User: The target is an arsenate reductase family protein from Streptomyces: MEIWINPACSKCRSAISLLDAEGAEYTVRRYLEDVPGEDEIRDVLDRLGLEPWDITRTGEAEAKELGIEEWARDAGSRDRWIKALSEHPKLIQRPIITADDGTALVGRTEEAVREAMSRQPAGSAPGASSTAV

The starting nanobody, numbered sequentially, is: QVQLQESGGGLVQAGGSLRLSCAAAGRTSYLYNMGWFRQAPGKEREFVGTMDLIFGPTYYADSVKGRFIISRDNAKNTVYLQMNSLKPEDTAVYYCAASLRSVSGGGPYDYWGQGTQVTVSS

Predicted starting complex, target first:
Amino acid sequence: MEIWINPACSKCRSAISLLDAEGAEYTVRRYLEDVPGEDEIRDVLDRLGLEPWDITRTGEAEAKELGIEEWARDAGSRDRWIKALSEHPKLIQRPIITADDGTALVGRTEEAVREAMSRQPAGSAPGASSTAV
Amino acid sequence: QVQLQESGGGLVQAGGSLRLSCAAAGRTSYLYNMGWFRQAPGKEREFVGTMDLIFGPTYYADSVKGRFIISRDNAKNTVYLQMNSLKPEDTAVYYCAASLRSVSGGGPYDYWGQGTQVTVSS
């Protein structure tokens, strides 16, 4: 399990506290210091099953300077949004948790963090869980 | 993998100051803590201090509190140990250590440097 951390984010602190309390194994990534490239952002969006505007913090000063709230949210604009996230990583919603099964989610609630911990590779006793996406 | 390289050791008179550096290379954005240990001849290695690279707190052994300060250079993946008011009992080999997990004291740490000698003469 990998978690993208902004140290200034209270949701990141809450996610880490819950992971530690449950004895979860995880690695952190300080993504504001180790900035993801456009291809890495495409990969994480595929793992999330989301679009770049779904993970853009439009309330940030940098978002307002770009006027990103006015941008189209369609296939033709997708690369523009991805480039903006790579150039302005503070715009990336956090934390992003990549689970052990290779899927990802945005860990801003206790339920989301617990869901990330429950996602195991197919060989990990999958059980009869009724978890639907 | 992470490699740690200490530098800045040497000979200094009692009451003097010295700054050690620890440069981290490799997958450094995954490090949670970086810290310092020391080992005097005939003694066990002891904890000196550590820094939480994610949330910021530092922790120190009682024997160095108020004299030693850990800081970091965000741009260079480098942690420093500023040693002030040095005493002959501070003479030791100083080791840098790094952890992928949160630690508030003596361990566990995943990566270790080679060590740098600090000698404090009277």

All structures and effects on binding here are computed predictions, not measurements.

What does Arg101Leu in the nanobody's CDR3 do?

Expert: It is predicted to impair binding. Arginine rests against target Glu25, whereas the leucine mutant cannot be placed reliably. A positive side chain probably suits that acidic neighbor better than a hydrocarbon.

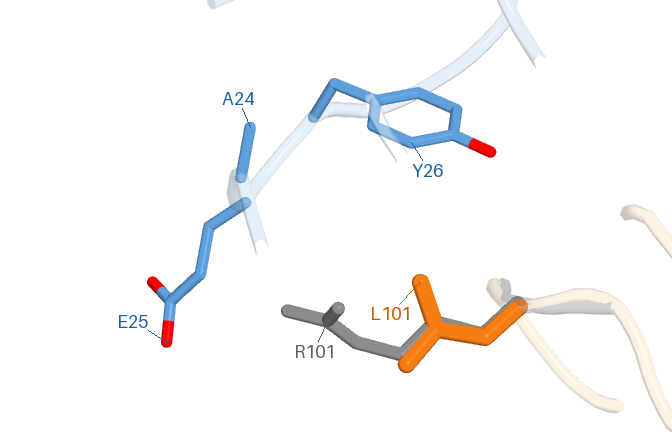
Arg101Leu overlaid on the baseline pose near target Glu25, with the old side chain gray, the new orange and the target blue. Here and below, any dashes link polar atoms that lie close in one sampled model; some don't hold up in repeat predictions, and the text doesn't count them.

User: What about Ser29Tyr, Tyr30Asn and Leu31Lys in CDR1, with Ile54Asn in CDR2?

Expert: This mutant scores below the baseline and has no dependable pose. Originally, binder Ser29 and Leu31 hydrogen-bond to target Arg30 through their backbones, Tyr30 meets target Glu2 and Arg29, and Ile54 covers target Val28 and Arg30. Any of the mutations could disturb this fit.

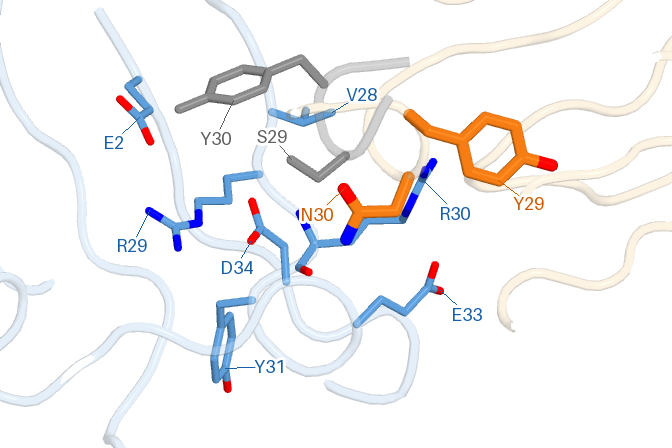
Tyr30Asn and Ser29Tyr overlaid near target Glu2, Arg29, Arg30 and Asp34.

User: And Ser29Pro alone?

Expert: Predicted affinity is lower. Serine pairs backbone to backbone with target Arg30 and hydrogen-bonds to target Asp34. Proline lacks both the amide hydrogen and the hydroxyl, which may explain why no convincing arrangement emerges.

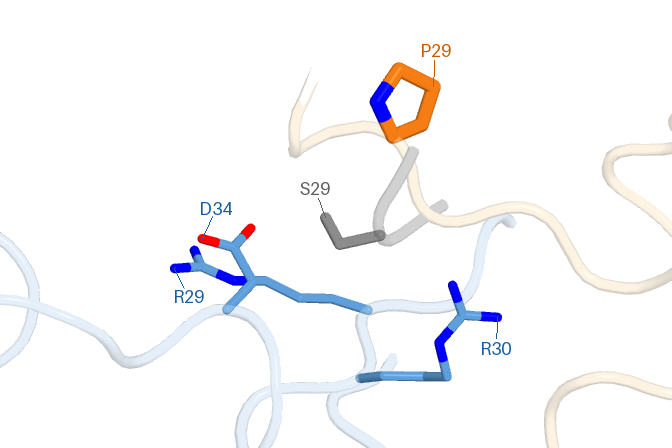
Ser29Pro overlaid near target Arg30 and Asp34.

User: How does Ser102Lys in CDR3 fare?

Expert: It is predicted to stabilize the complex greatly and becomes the baseline. Serine has no steady partner, but the long, positive lysine forms a salt bridge with Asp20 on a target helix, the likely source of the gain. Binder Tyr32 also gains contact with target Tyr26, while binder Tyr30 loses its hydrogen bond to target Glu2.

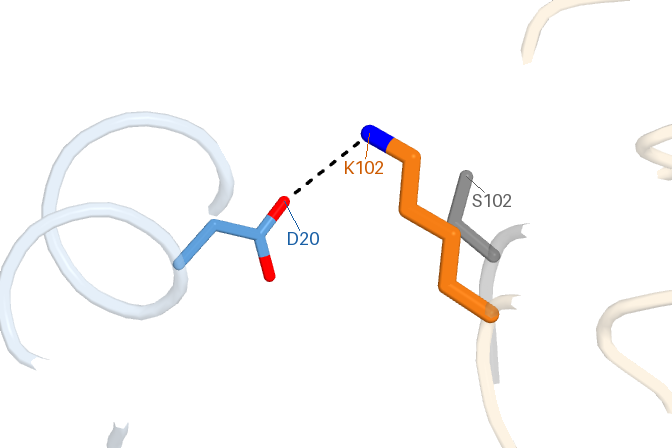
Ser102Lys beside target Asp20.

User: What if Thr28Arg, Ser29Asn and Leu31Phe in CDR1 join Pro108Ile in CDR3?

Expert: The mutant scores far below the new baseline, and its placement is uncertain. All three original CDR1 residues make backbone hydrogen bonds to target Arg30, while binder Pro108 has no regular contact. Larger side chains may distort that pairing, though no mutation is isolated.

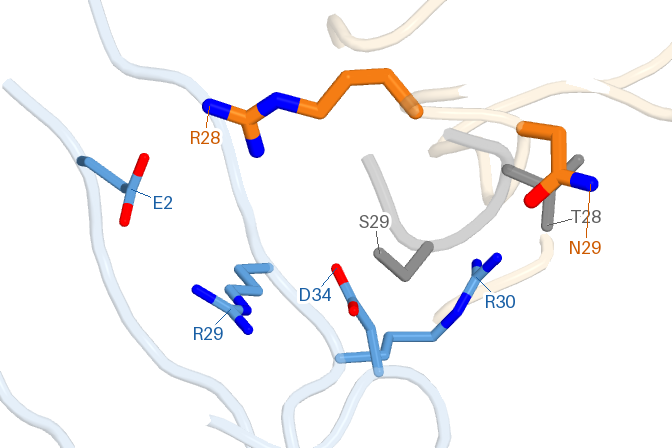
Thr28Arg and Ser29Asn overlaid near target Arg29, Arg30 and Asp34.

User: What does Ser29His do by itself?

Expert: Predicted affinity is much lower, with no reliable pose. Serine nestles against target Arg30 and Asp34, hydrogen-bonding to both, and a histidine ring is probably too bulky there.

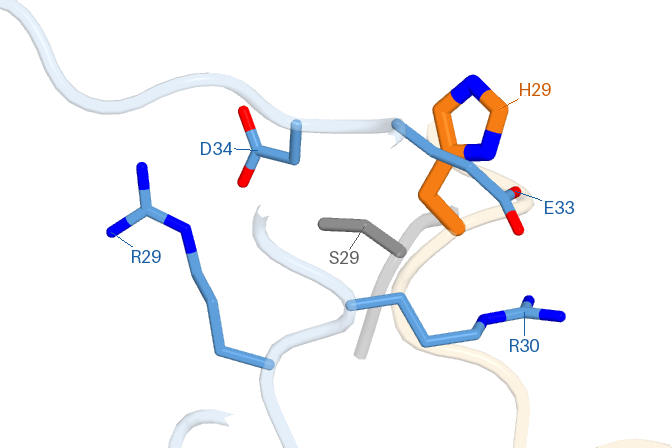
Ser29His beside target Arg30, Glu33 and Asp34.

User: How about Tyr30Trp, with Val103Ile in CDR3?

Expert: The pair is predicted to impair binding severely. Tyrosine touches target Glu2 and Arg29, while tryptophan keeps only Arg29. Binder position 103 has no steady contact either way. Binder Leu53 gains a backbone hydrogen bond to target Arg30, and Ile54 reaches target Ile5 and Pro7, so the contacts do not explain so large a drop.

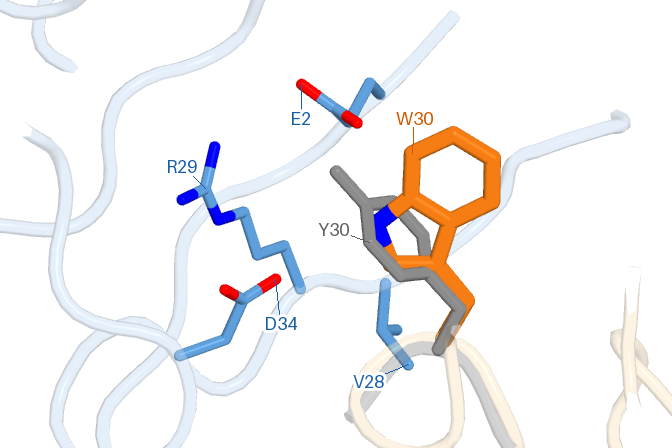
Tyr30Trp beside target Glu2 and Arg29.

User: And Arg27Gly, Ser29Pro and Tyr30Phe in CDR1, plus Ile54Thr?

Expert: Together they are predicted to destabilize the complex greatly, leaving its geometry unresolved. Binder Arg27 has no consistent partner, but Ser29Pro is already unfavorable alone. Phenylalanine also removes a hydroxyl, and threonine offers target Val28 less nonpolar surface.

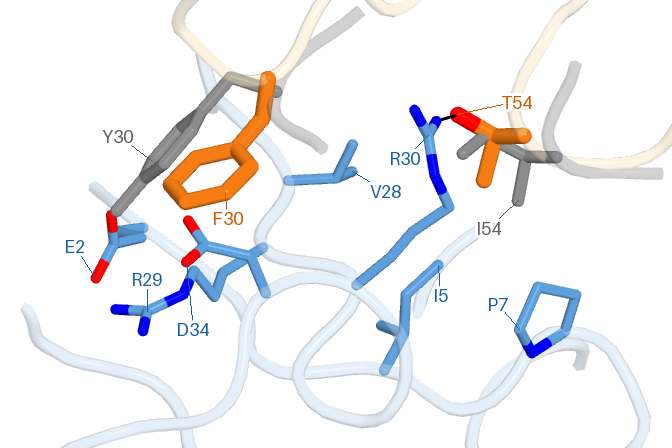
Tyr30Phe and Ile54Thr beside target Glu2, Val28, Arg29 and Arg30.

User: What happens with Tyr30Pro?

Expert: It scores below the baseline. Tyrosine's packing against target Glu2 and Arg29 gives way to glancing contact with Thr27 and Val28. Binder Ser29 loses its backbone bond to target Arg30, suggesting that proline reshapes the loop. New contacts from binder Leu53 to target Arg30 and binder Phe55 to target Pro7 apparently cannot compensate.

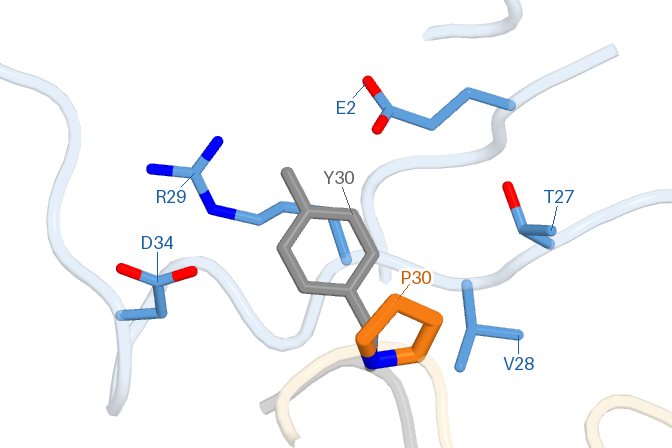
Tyr30Pro beside target Glu2, Thr27, Val28 and Arg29.

User: What about Ser29Ala, with Phe55Trp in CDR2?

Expert: Predicted affinity is higher, and both mutations enter the baseline. Alanine gives up the hydrogen bond to target Asp34 but keeps the backbone pairing and fits against target Arg30, Glu33 and Asp34. The larger tryptophan retains target Arg13 and Ile16 and adds Pro7. Binder Tyr30 now hydrogen-bonds to target Asp34, and binder Ile54 touches target Ile5. Either mutation could be responsible.

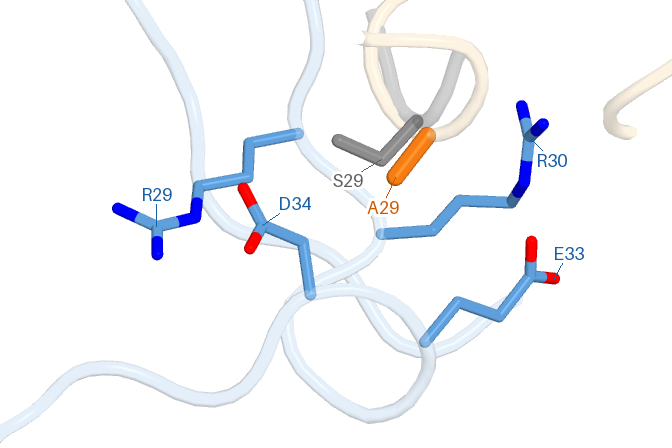
Ser29Ala beside target Arg30, Glu33 and Asp34.

User: And Trp55Gln, with Met34Ile in CDR1 and Ser104Thr and Gly106Pro in CDR3?

Expert: This set is predicted to improve binding and is carried forward. Glutamine keeps only target Ile16, losing Pro7 and Arg13, and the other mutated positions have no steady contact before or after. Binder Tyr30 gains packing on target Asp34, and binder Tyr32 a hydrogen bond to target Tyr26. The loops may settle more favorably, but the cause is not isolated.

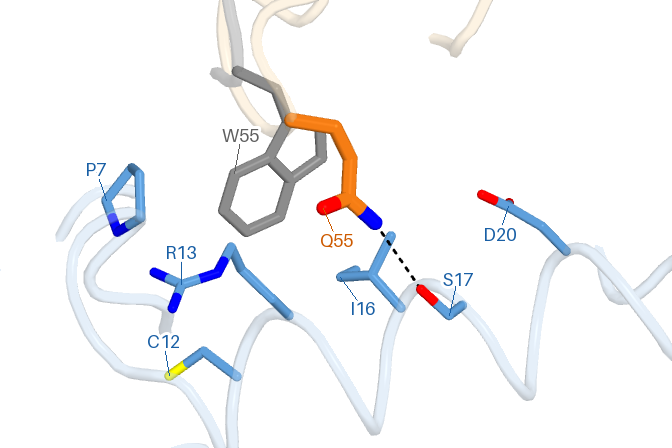
Trp55Gln beside target Pro7, Arg13 and Ile16.

User: What do Leu53Met and Ile54Arg in CDR2 do?

Expert: The mutant scores far below the baseline and cannot be positioned with confidence. Leucine only grazes target Arg30, whereas isoleucine lies against target Ile5, Val28 and Arg30. Arginine would bring charge into a largely nonpolar patch beside another arginine, a plausible mismatch.

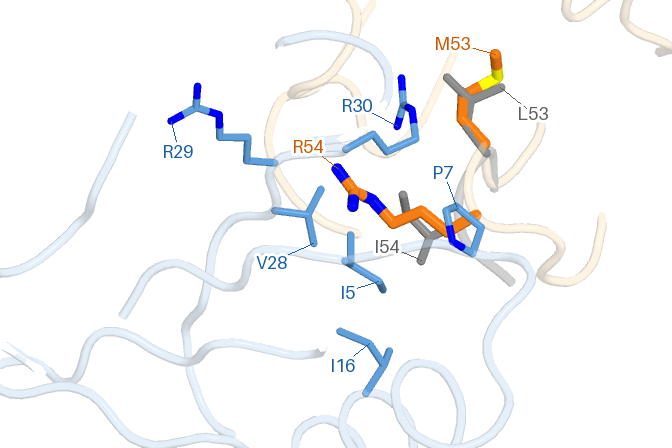
Ile54Arg and Leu53Met overlaid near target Ile5, Val28 and Arg30.

User: How about Arg27Phe, Ala29Val, Tyr30Glu and Tyr32Asn, all in CDR1?

Expert: Predicted affinity is far lower, with no clear binding mode. In the baseline, Tyr30 packs against and hydrogen-bonds to target Arg29 and Asp34, while Tyr32 engages target Tyr26 and Val28. Losing both rings probably hurts, and branched valine may crowd alanine's spot.

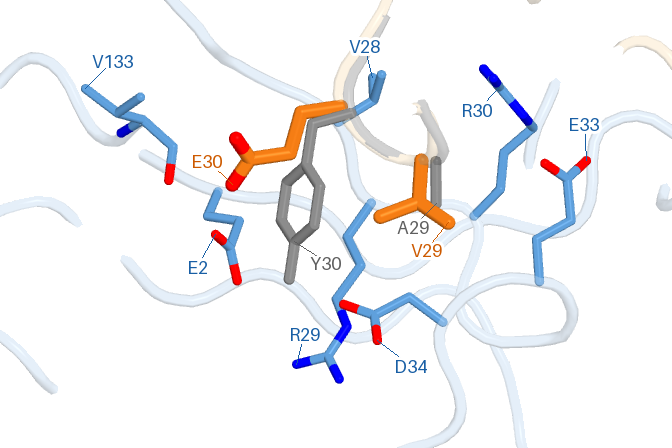
Ala29Val and Tyr30Glu overlaid near target Arg29, Arg30 and Asp34.

User: And Tyr30Glu, Tyr32Ile, Leu53Tyr and Arg101Tyr, across all three loops?

Expert: They are predicted to destabilize the complex markedly, and no trustworthy pose results. Both CDR1 tyrosines go again, bulk is added near target Arg30, and the baseline's salt bridge from Arg101 to target Glu25 becomes impossible. Their separate costs are unknown.

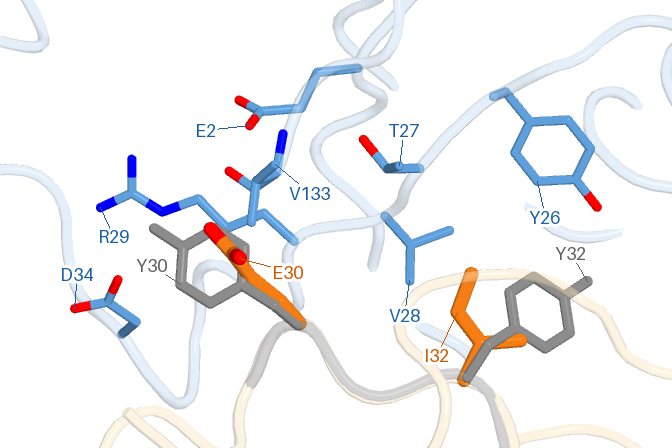
Tyr30Glu and Tyr32Ile overlaid near target Tyr26, Val28, Arg29 and Asp34.

User: What about Arg27Leu, Ala29Leu, Tyr30Phe and Arg101Pro?

Expert: This combination is predicted to impair binding sharply, leaving the new contacts uncertain. Leucine may be too large for binder position 29, phenylalanine lacks the hydroxyl that probably bonds to target Arg29 and Asp34, and proline cannot form a salt bridge with target Glu25.

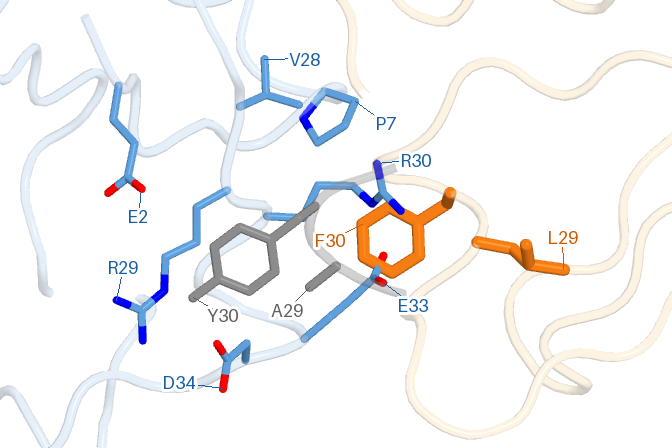
Tyr30Phe and Ala29Leu overlaid near target Arg29, Arg30 and Asp34.

User: Which design is best overall?

Expert: The nanobody carrying Ser29Ala, Met34Ile, Phe55Gln, Ser102Lys, Ser104Thr and Gly106Pro scores far above the start, with a confidently predicted interface: QVQLQESGGGLVQAGGSLRLSCAAAGRTAYLYNIGWFRQAPGKEREFVGTMDLIQGPTYYADSVKGRFIISRDNAKNTVYLQMNSLKPEDTAVYYCAASLRKVTGPGPYDYWGQGTQVTVSS

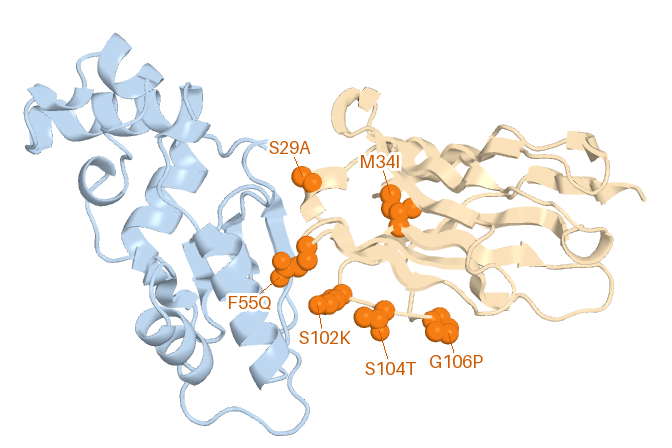
The final complex, with the target pale blue, the binder pale orange and changed side chains as orange spheres.

User: What does this target want from a binder?

Expert: The predictions favor a CDR1 lying along the target's strand, with binder backbone at 28, 29 and 31 bonded to target Arg30. They prefer a small residue, alanine or serine, at binder position 29, and the best designs keep tyrosines at 30 and 32 for packing and hydrogen bonds.

In CDR2, nonpolar Ile54 suits target Ile5 and Val28, while position 55 accommodates aromatics or glutamine. In CDR3, positive side chains are favored: Arg101 for target Glu25, and Lys102, the clearest single gain, for target Asp20.

The predictions disfavor proline at binder positions 29 or 30, bulk at 29 and removing the charge at 101. Polar residues at 54 and other replacements for the tyrosines also fare poorly, though that evidence comes only from combined mutations.